Client: The target is transcription termination/antitermination protein NusG from candidate division WOR-3 bacterium.

Target sequence: MTEKNSELTERKWLIFQTFSGKEKKAFVAAQKVIKEHGLEDVVEPLLPTEFISKVVTKGRGDKKEKVRVNIEKPIYRGYLFVGVKGDKELIDKVANLLAETRLMRALTKRDEKTGEPIYAFLKEEEVEELKKKIEIEQQKKEQKVPYLEGERVKVLIGDYEGMIGTVEEVYPQKRKLKVLIHLLNRTTPIYIDFDGVEKAG

Starting binder: MTVEEMDQEAMLLSIEYNRTKDPAIQKKIREIADEALPRLLETFKENGSLSEDEYYYVENLAVYANPEQAEAFLALLKKSQ

Predicted complex (target, then binder):
Amino acid sequence: MTEKNSELTERKWLIFQTFSGKEKKAFVAAQKVIKEHGLEDVVEPLLPTEFISKVVTKGRGDKKEKVRVNIEKPIYRGYLFVGVKGDKELIDKVANLLAETRLMRALTKRDEKTGEPIYAFLKEEEVEELKKKIEIEQQKKEQKVPYLEGERVKVLIGDYEGMIGTVEEVYPQKRKLKVLIHLLNRTTPIYIDFDGVEKAG
Amino acid sequence: MTVEEMDQEAMLLSIEYNRTKDPAIQKKIREIADEALPRLLETFKENGSLSEDEYYYVENLAVYANPEQAEAFLALLKKSQ
Repeated sequence: MTEKNSELTERKWLIFQTFSGKEKKAFVAAQKVIKEHGLEDVVEPLLPTEFISKVVTKGRGDKKEKVRVNIEKPIYRGYLFVGVKGDKELIDKVANLLAETRLMRALTKRDEKTGEPIYAFLKEEEVEELKKKIEIEQQKKEQKVPYLEGERVKVLIGDYEGMIGTVEEVYPQKRKLKVLIHLLNRTTPIYIDFDGVEKAG
Repeated sequence: MTVEEMDQEAMLLSIEYNRTKDPAIQKKIREIADEALPRLLETFKENGSLSEDEYYYVENLAVYANPEQAEAFLALLKKSQ
């Protein structure tokens, strides 16, 4: 396998680190930079997201109430991905252009052989599988989700085995739940697999 | 490895797990989270707070960590609010 053939015919997926909470802003900025430089045909930004149903408190004082909202959140908080179809010179140019936004920076790692910094890439297969999984999970979420926010569950494993809790958040792509355990006079959050709980009615 | 680098590695392994479905990768992610959370707890105890990014590292990693360890830290953070 020659790396030059891969660089000329296969998309290389850069990983960009963003400020946490600023991923969407960075994604929009990346789209704008790509368009402004006429790179749409060879550069593709990707921000994987999921929808989380959450109860939040609105209002003030004695008028506070809890309202159910749907929130779009990045699956990989603090990161976005940018595919580049081109050689190292184009990859370096894209990394520099996006860094100039001051919203993101390409992730590097040390080359095991030379010790020099090199870009951290995702394989195109990894990105394709991620896109496929997200699309399938979005369809399943619309039809069926095993647990819903606000639902009571019984913990099946760990130090809280046998206890009843309330689902606060559902993370479909990670297949995890944030469950609030009401123990004595405290509310304690735990993170547990879908398989680590059952419905408690 | 820094906690930031541990967060990066966990993210990369999560993406690799999505492709391979190899349960050994889930174990590696758990090990990273179980190492990183105690360091974040030390930072919290020393400083009385975490930076905005450090709170996100806790959220990202706690979903993978040993539940008892993660629960103790999350309870402490909630109490400090």

All structures and binding outcomes here are computed predictions, with nothing measured.

Is the binder mutant L12→N + E16→S an upgrade or a downgrade?

Consultant: A large predicted downgrade, with no reliable placement on the target. In the parent, these first-helix residues only graze the target, L12 at I15 and L122, and E16 at E126. Polar asparagine may suit that hydrophobic patch poorly, but the substitutions cannot be separated.

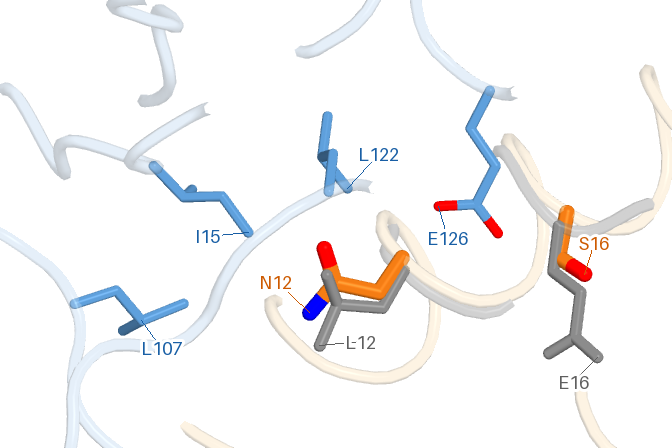
L12→N + E16→S overlaid on the parent's pose near target I15, L122 and E126, with old side chains gray, new ones orange and target residues blue. Here and below, any dashes link polar atoms that lie close in one sampled model; a bond that most other predictions lack is treated as absent in the text.

Client: Does binding rise after Y57→M + E59→D?

Consultant: No, predicted binding falls. In the third helix, E59 forms a salt bridge with target R77. The shorter aspartate loses it and sits near target E169, where like charges probably repel. M57 also gives up tyrosine's faint touch on target Q17.

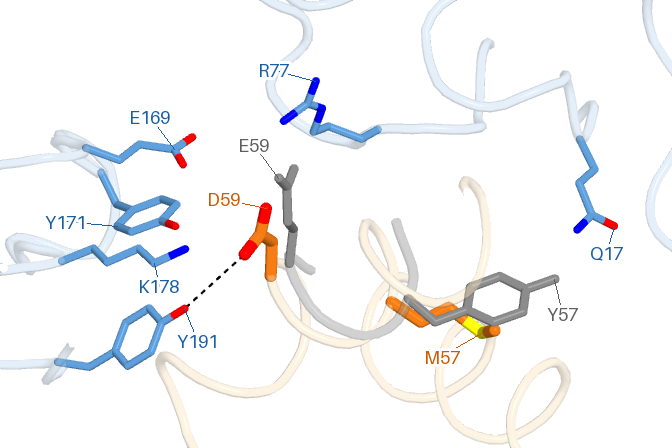
Y57→M + E59→D with target Q17, R77 and E169.

Client: Does Q8→Y + Y64→Q improve binding?

Consultant: No, it is a severe predicted regression, leaving no dependable pose. The parent's Q8 hydrogen-bonds to target Q17, makes a backbone hydrogen bond with Y79, and rests against Y79 and L107. A ring may crowd that site, though Y64's light contact with target K174 and K176 is also at stake.

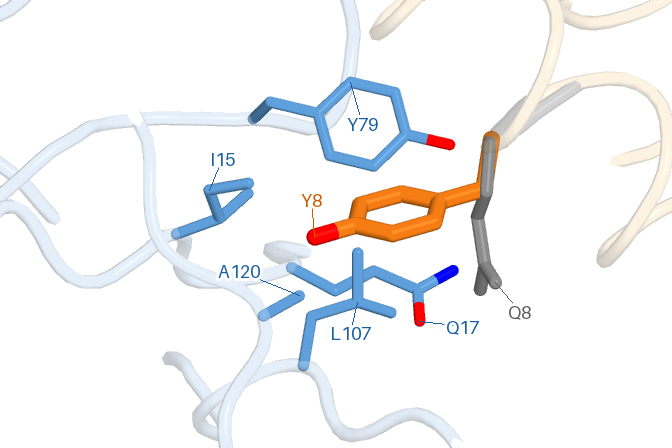
Q8→Y overlaid on the parent's pose near target Q17, Y79 and L107.

Client: Upgrade or downgrade for L12→G + E52→R + E71→Q?

Consultant: A steep predicted downgrade, again without a credible pose. Glycine removes L12's side chain and may loosen the first helix. E52, which skims target S20, reverses charge. The fourth helix's E71, hydrogen-bonded to target Y160 and lying against T188 and I190, turns neutral. Any could contribute.

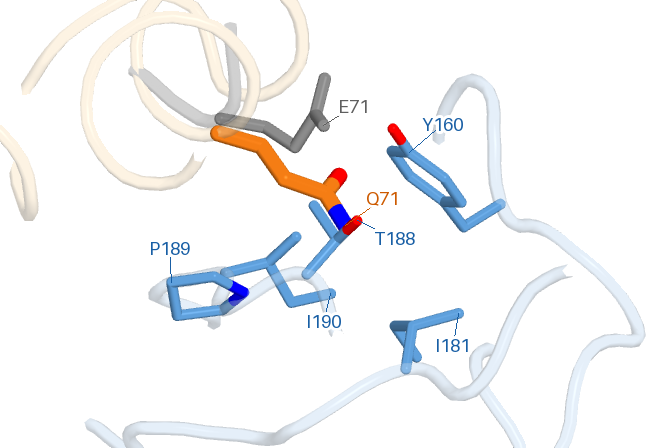
E71→Q overlaid on the parent's pose near target Y160, T188 and I190.

Client: Does binding rise with Q8→L + E71→R + K79→D?

Consultant: No, it falls in the model, and the binder shifts. L8 keeps the contacts with target Y79 and L107 and adds I15, but cannot hydrogen-bond to Q17. R71 loses glutamate's contacts, and D79 gains nothing despite removing a positive charge near target R186. Binder I15 also leaves target F81 and L122.

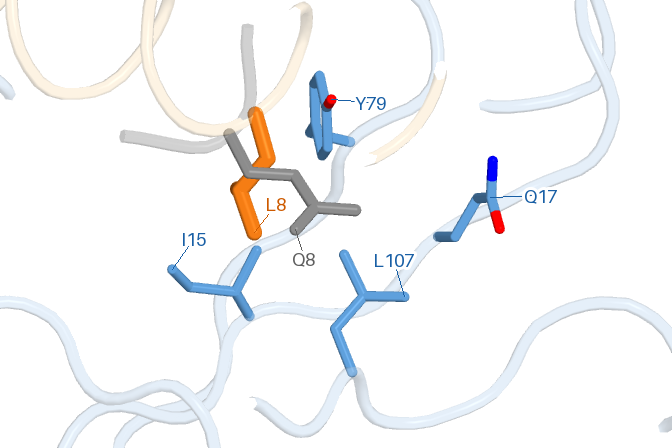
Q8→L with target I15, Q17, Y79 and L107.

Client: Is N18→L + Y57→R an improvement?

Consultant: Yes, a predicted improvement, and this mutant becomes the parent. In the first helix, N18 hydrogen-bonds to target K133, whereas leucine nestles against both L130 and K133. Hydrophobic contact with a leucine and a lysine's carbon chain plausibly outweighs the lost bond. R57 only brushes target Q17 and Y79, but may share the credit.

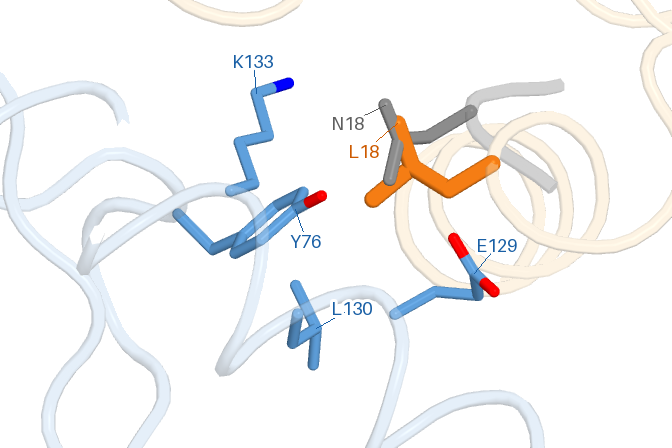
N18→L with target L130 and K133.

Client: Is E16→N + V63→E an upgrade or a downgrade?

Consultant: Neither; the prediction is a sideways move, so the parent stays. N16 hydrogen-bonds to target E126, while E63 abandons valine's packing against target K174 and Y191. The pose moves, and gains and losses may cancel.

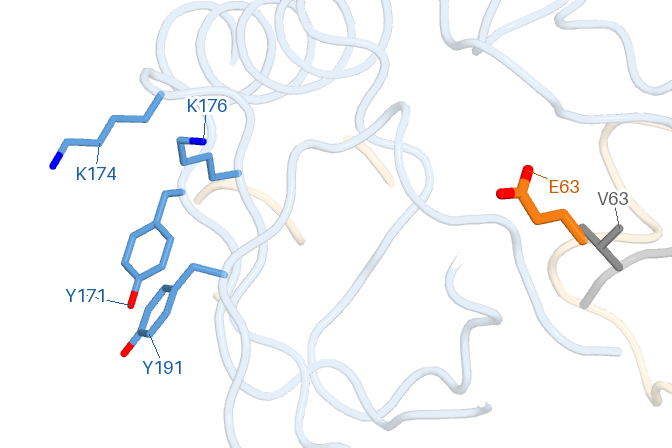
V63→E with target K174 and Y191.

Client: Does binding rise after M11→L + Y56→S?

Consultant: No, computed binding stays flat. M11 lies against target Y76, Y79 and F81, while leucine reaches only the tyrosines. S56 replaces a ring resting on target S20 and R77 with hydrogen bonds to both. The binder shifts and gains a salt bridge from E59 to target K73, perhaps offsetting the lost packing.

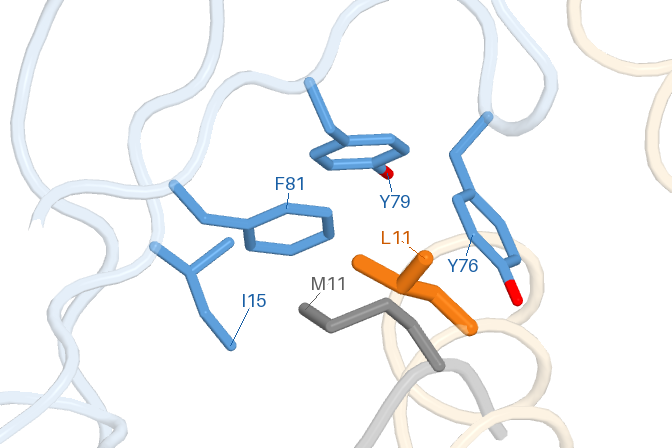
M11→L with target Y76, Y79 and F81.

Client: Does Q8→W + N60→Q + L74→V represent an improvement?

Consultant: No, a major predicted regression, with no trustworthy pose. As with tyrosine, a ring at binder position 8 may be too bulky. However, lengthening N60 could break its hydrogen bond to target R77's backbone, and shortening L74 could cost its contact with target P189.

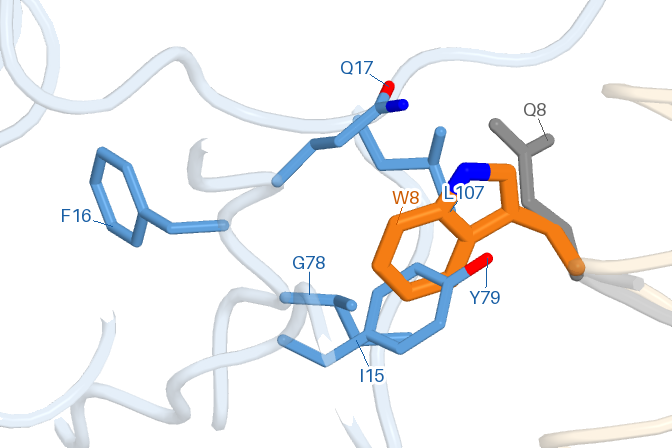
Q8→W overlaid on the parent's pose near target Q17, Y79 and L107.

Client: Which way does I25→V + V63→P go?

Consultant: It is a predicted upgrade and becomes the parent. Position 25, in the second helix, has no stable target contact either way, and P63 drops valine's contacts with target K174 and Y191. The contacts do not explain the gain.

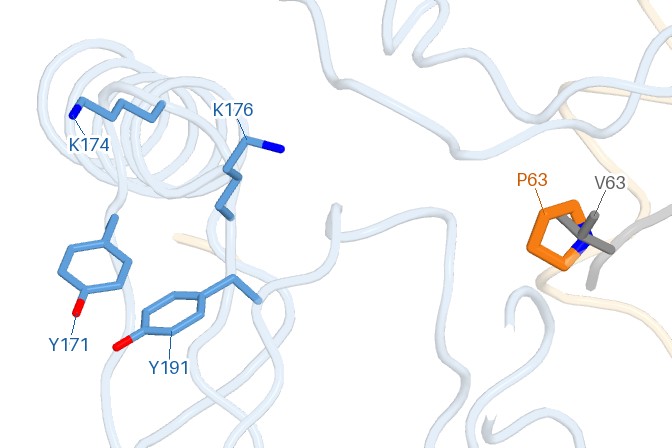
V63→P with target K174 and Y191.

Client: Does binding rise with N66→D + K78→E?

Consultant: No, it is predicted to stay level, and neither substitution is kept. Loop position 66 and fourth-helix position 78 have no lasting target contact before or after.

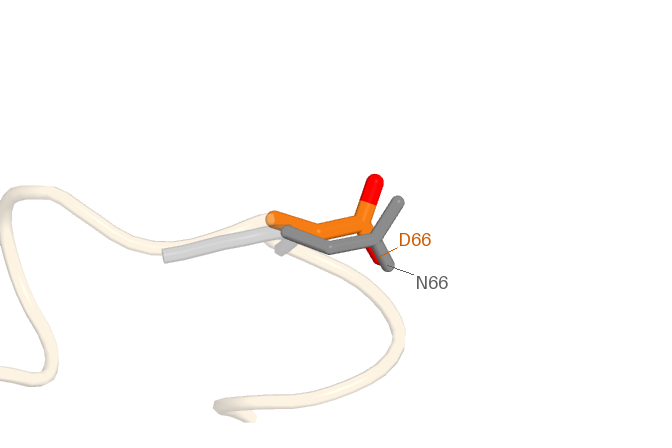
N66→D, with no target residue close enough to draw.

Client: Does E4→Q + I29→L + N66→D improve binding?

Consultant: Yes, the model improves, giving a new parent. Neutral Q4 hydrogen-bonds to target Y79, where E4 bonds to Q17. Binder S14 gains a hydrogen bond to target Y76, and binder R57 one to target R77's backbone, although Q8 loses its bond to Q17. L29 and D66 make no consistent contact, so Q4 is the likeliest contributor, but it is not isolated.

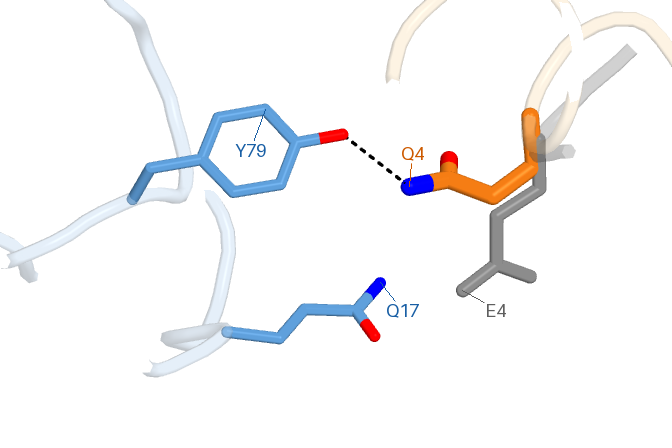
E4→Q with target Q17 and Y79.

Client: Upgrade or downgrade for Q8→V + L18→A?

Consultant: A predicted downgrade. V8 retains glutamine's contacts with target Y79 and L107, but A18 loses target L130 and K133 and meets E129 instead. The pose shifts, breaking Q4's bond to target Y79 and S14's to target Y76. This fits a preference for a larger hydrophobic residue at 18, though valine may also matter.

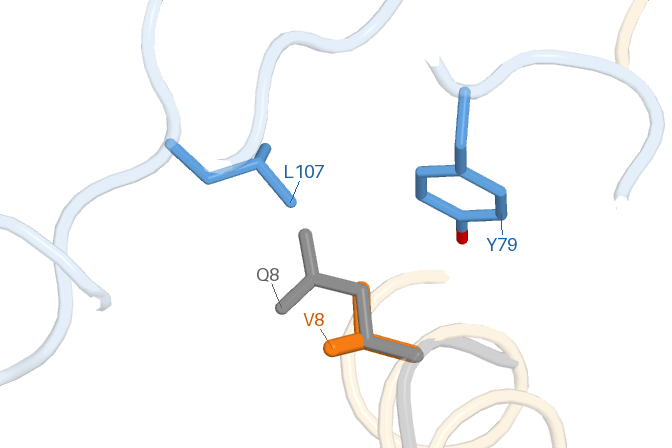
Q8→V near target Y79 and L107, with the old binder overlaid on the new pose.

Client: Does binding rise after E35→K + E71→D + K78→E?

Consultant: No, the prediction is flat. None of these positions holds a steady target contact, old or new. E71 has already lost its starting contacts in this parent, which may explain why shortening it is tolerated.

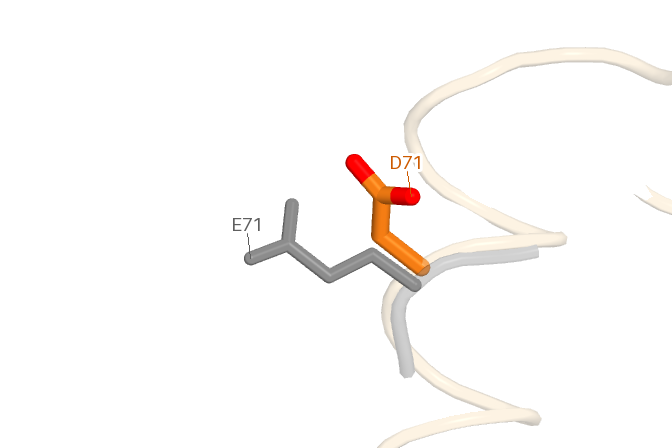
E71→D, with no target residue near enough to show.

Client: Is E71→D + A75→S + K78→E an improvement?

Consultant: No; predicted binding is neither better nor worse, and the parent stands. These fourth-helix positions stay out of regular contact with the target.

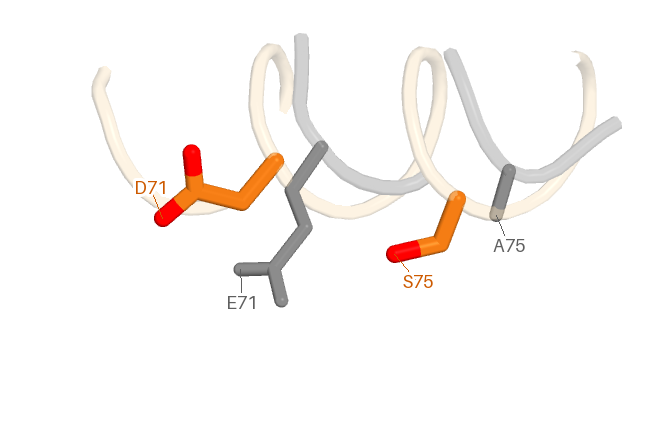
E71→D + A75→S, with no target residue within drawing range.

Client: Is L12→K + E52→A an upgrade or a downgrade?

Consultant: A predicted downgrade. K12 leans on target I15 but brings charge to a hydrophobic patch, and A52 loses the faint contact with target S20. Binder Q4 also loses its bond to target Y79. Every mutant replacing L12 fares worse, suggesting leucine matters despite its light contact, though none changes it alone.

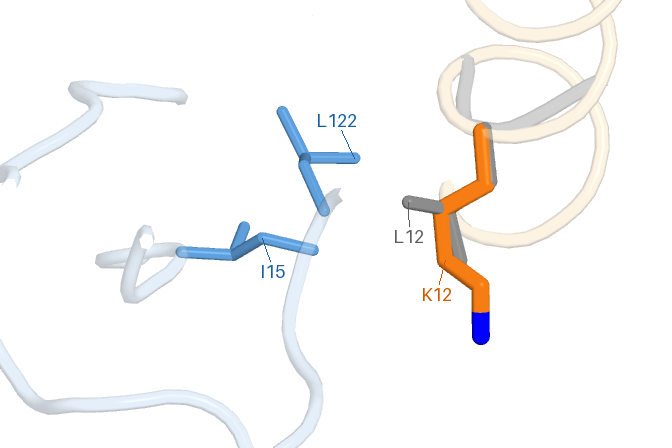
L12→K near target I15 and L122, with the old binder overlaid on the new pose.

Client: Which design is best overall?

Consultant: The current parent, carrying E4→Q + N18→L + I25→V + I29→L + Y57→R + V63→P + N66→D. It is predicted to bind far better than the start, with a confidently modelled interface.

Final binder: MTVQEMDQEAMLLSIEYLRTKDPAVQKKLREIADEALPRLLETFKENGSLSEDEYYRVENLAPYADPEQAEAFLALLKKSQ

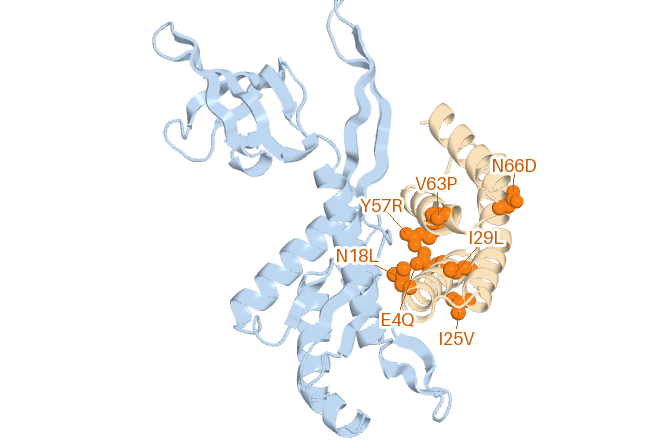
The final complex, with the target pale blue, the binder pale orange and side chains differing from the start as orange spheres.

Client: What does this target want from a binder?

Consultant: The predictions favor an interface carried by the first and third helices. On the first, hydrophobic M11 and I15 cover target Y76 and F81, and L18 meets target L130 and K133. Polar Q4, D7 and Q8 engage target Y79, S14 bonds to target Y76, and positive R19 pairs with target E126.

On the third helix, they favor surrounding target R77 with a salt bridge from E59, hydrogen bonds to its backbone from R57 and N60, and packing from Y56, while D53 bonds to target S20. The fourth helix appears tolerant once it is out of contact.

They disfavor replacing Q8, especially with a ring, replacing L12 with glycine or a polar or charged residue, and shortening L18 or E59. Each warning is an inference from mutants carrying several substitutions.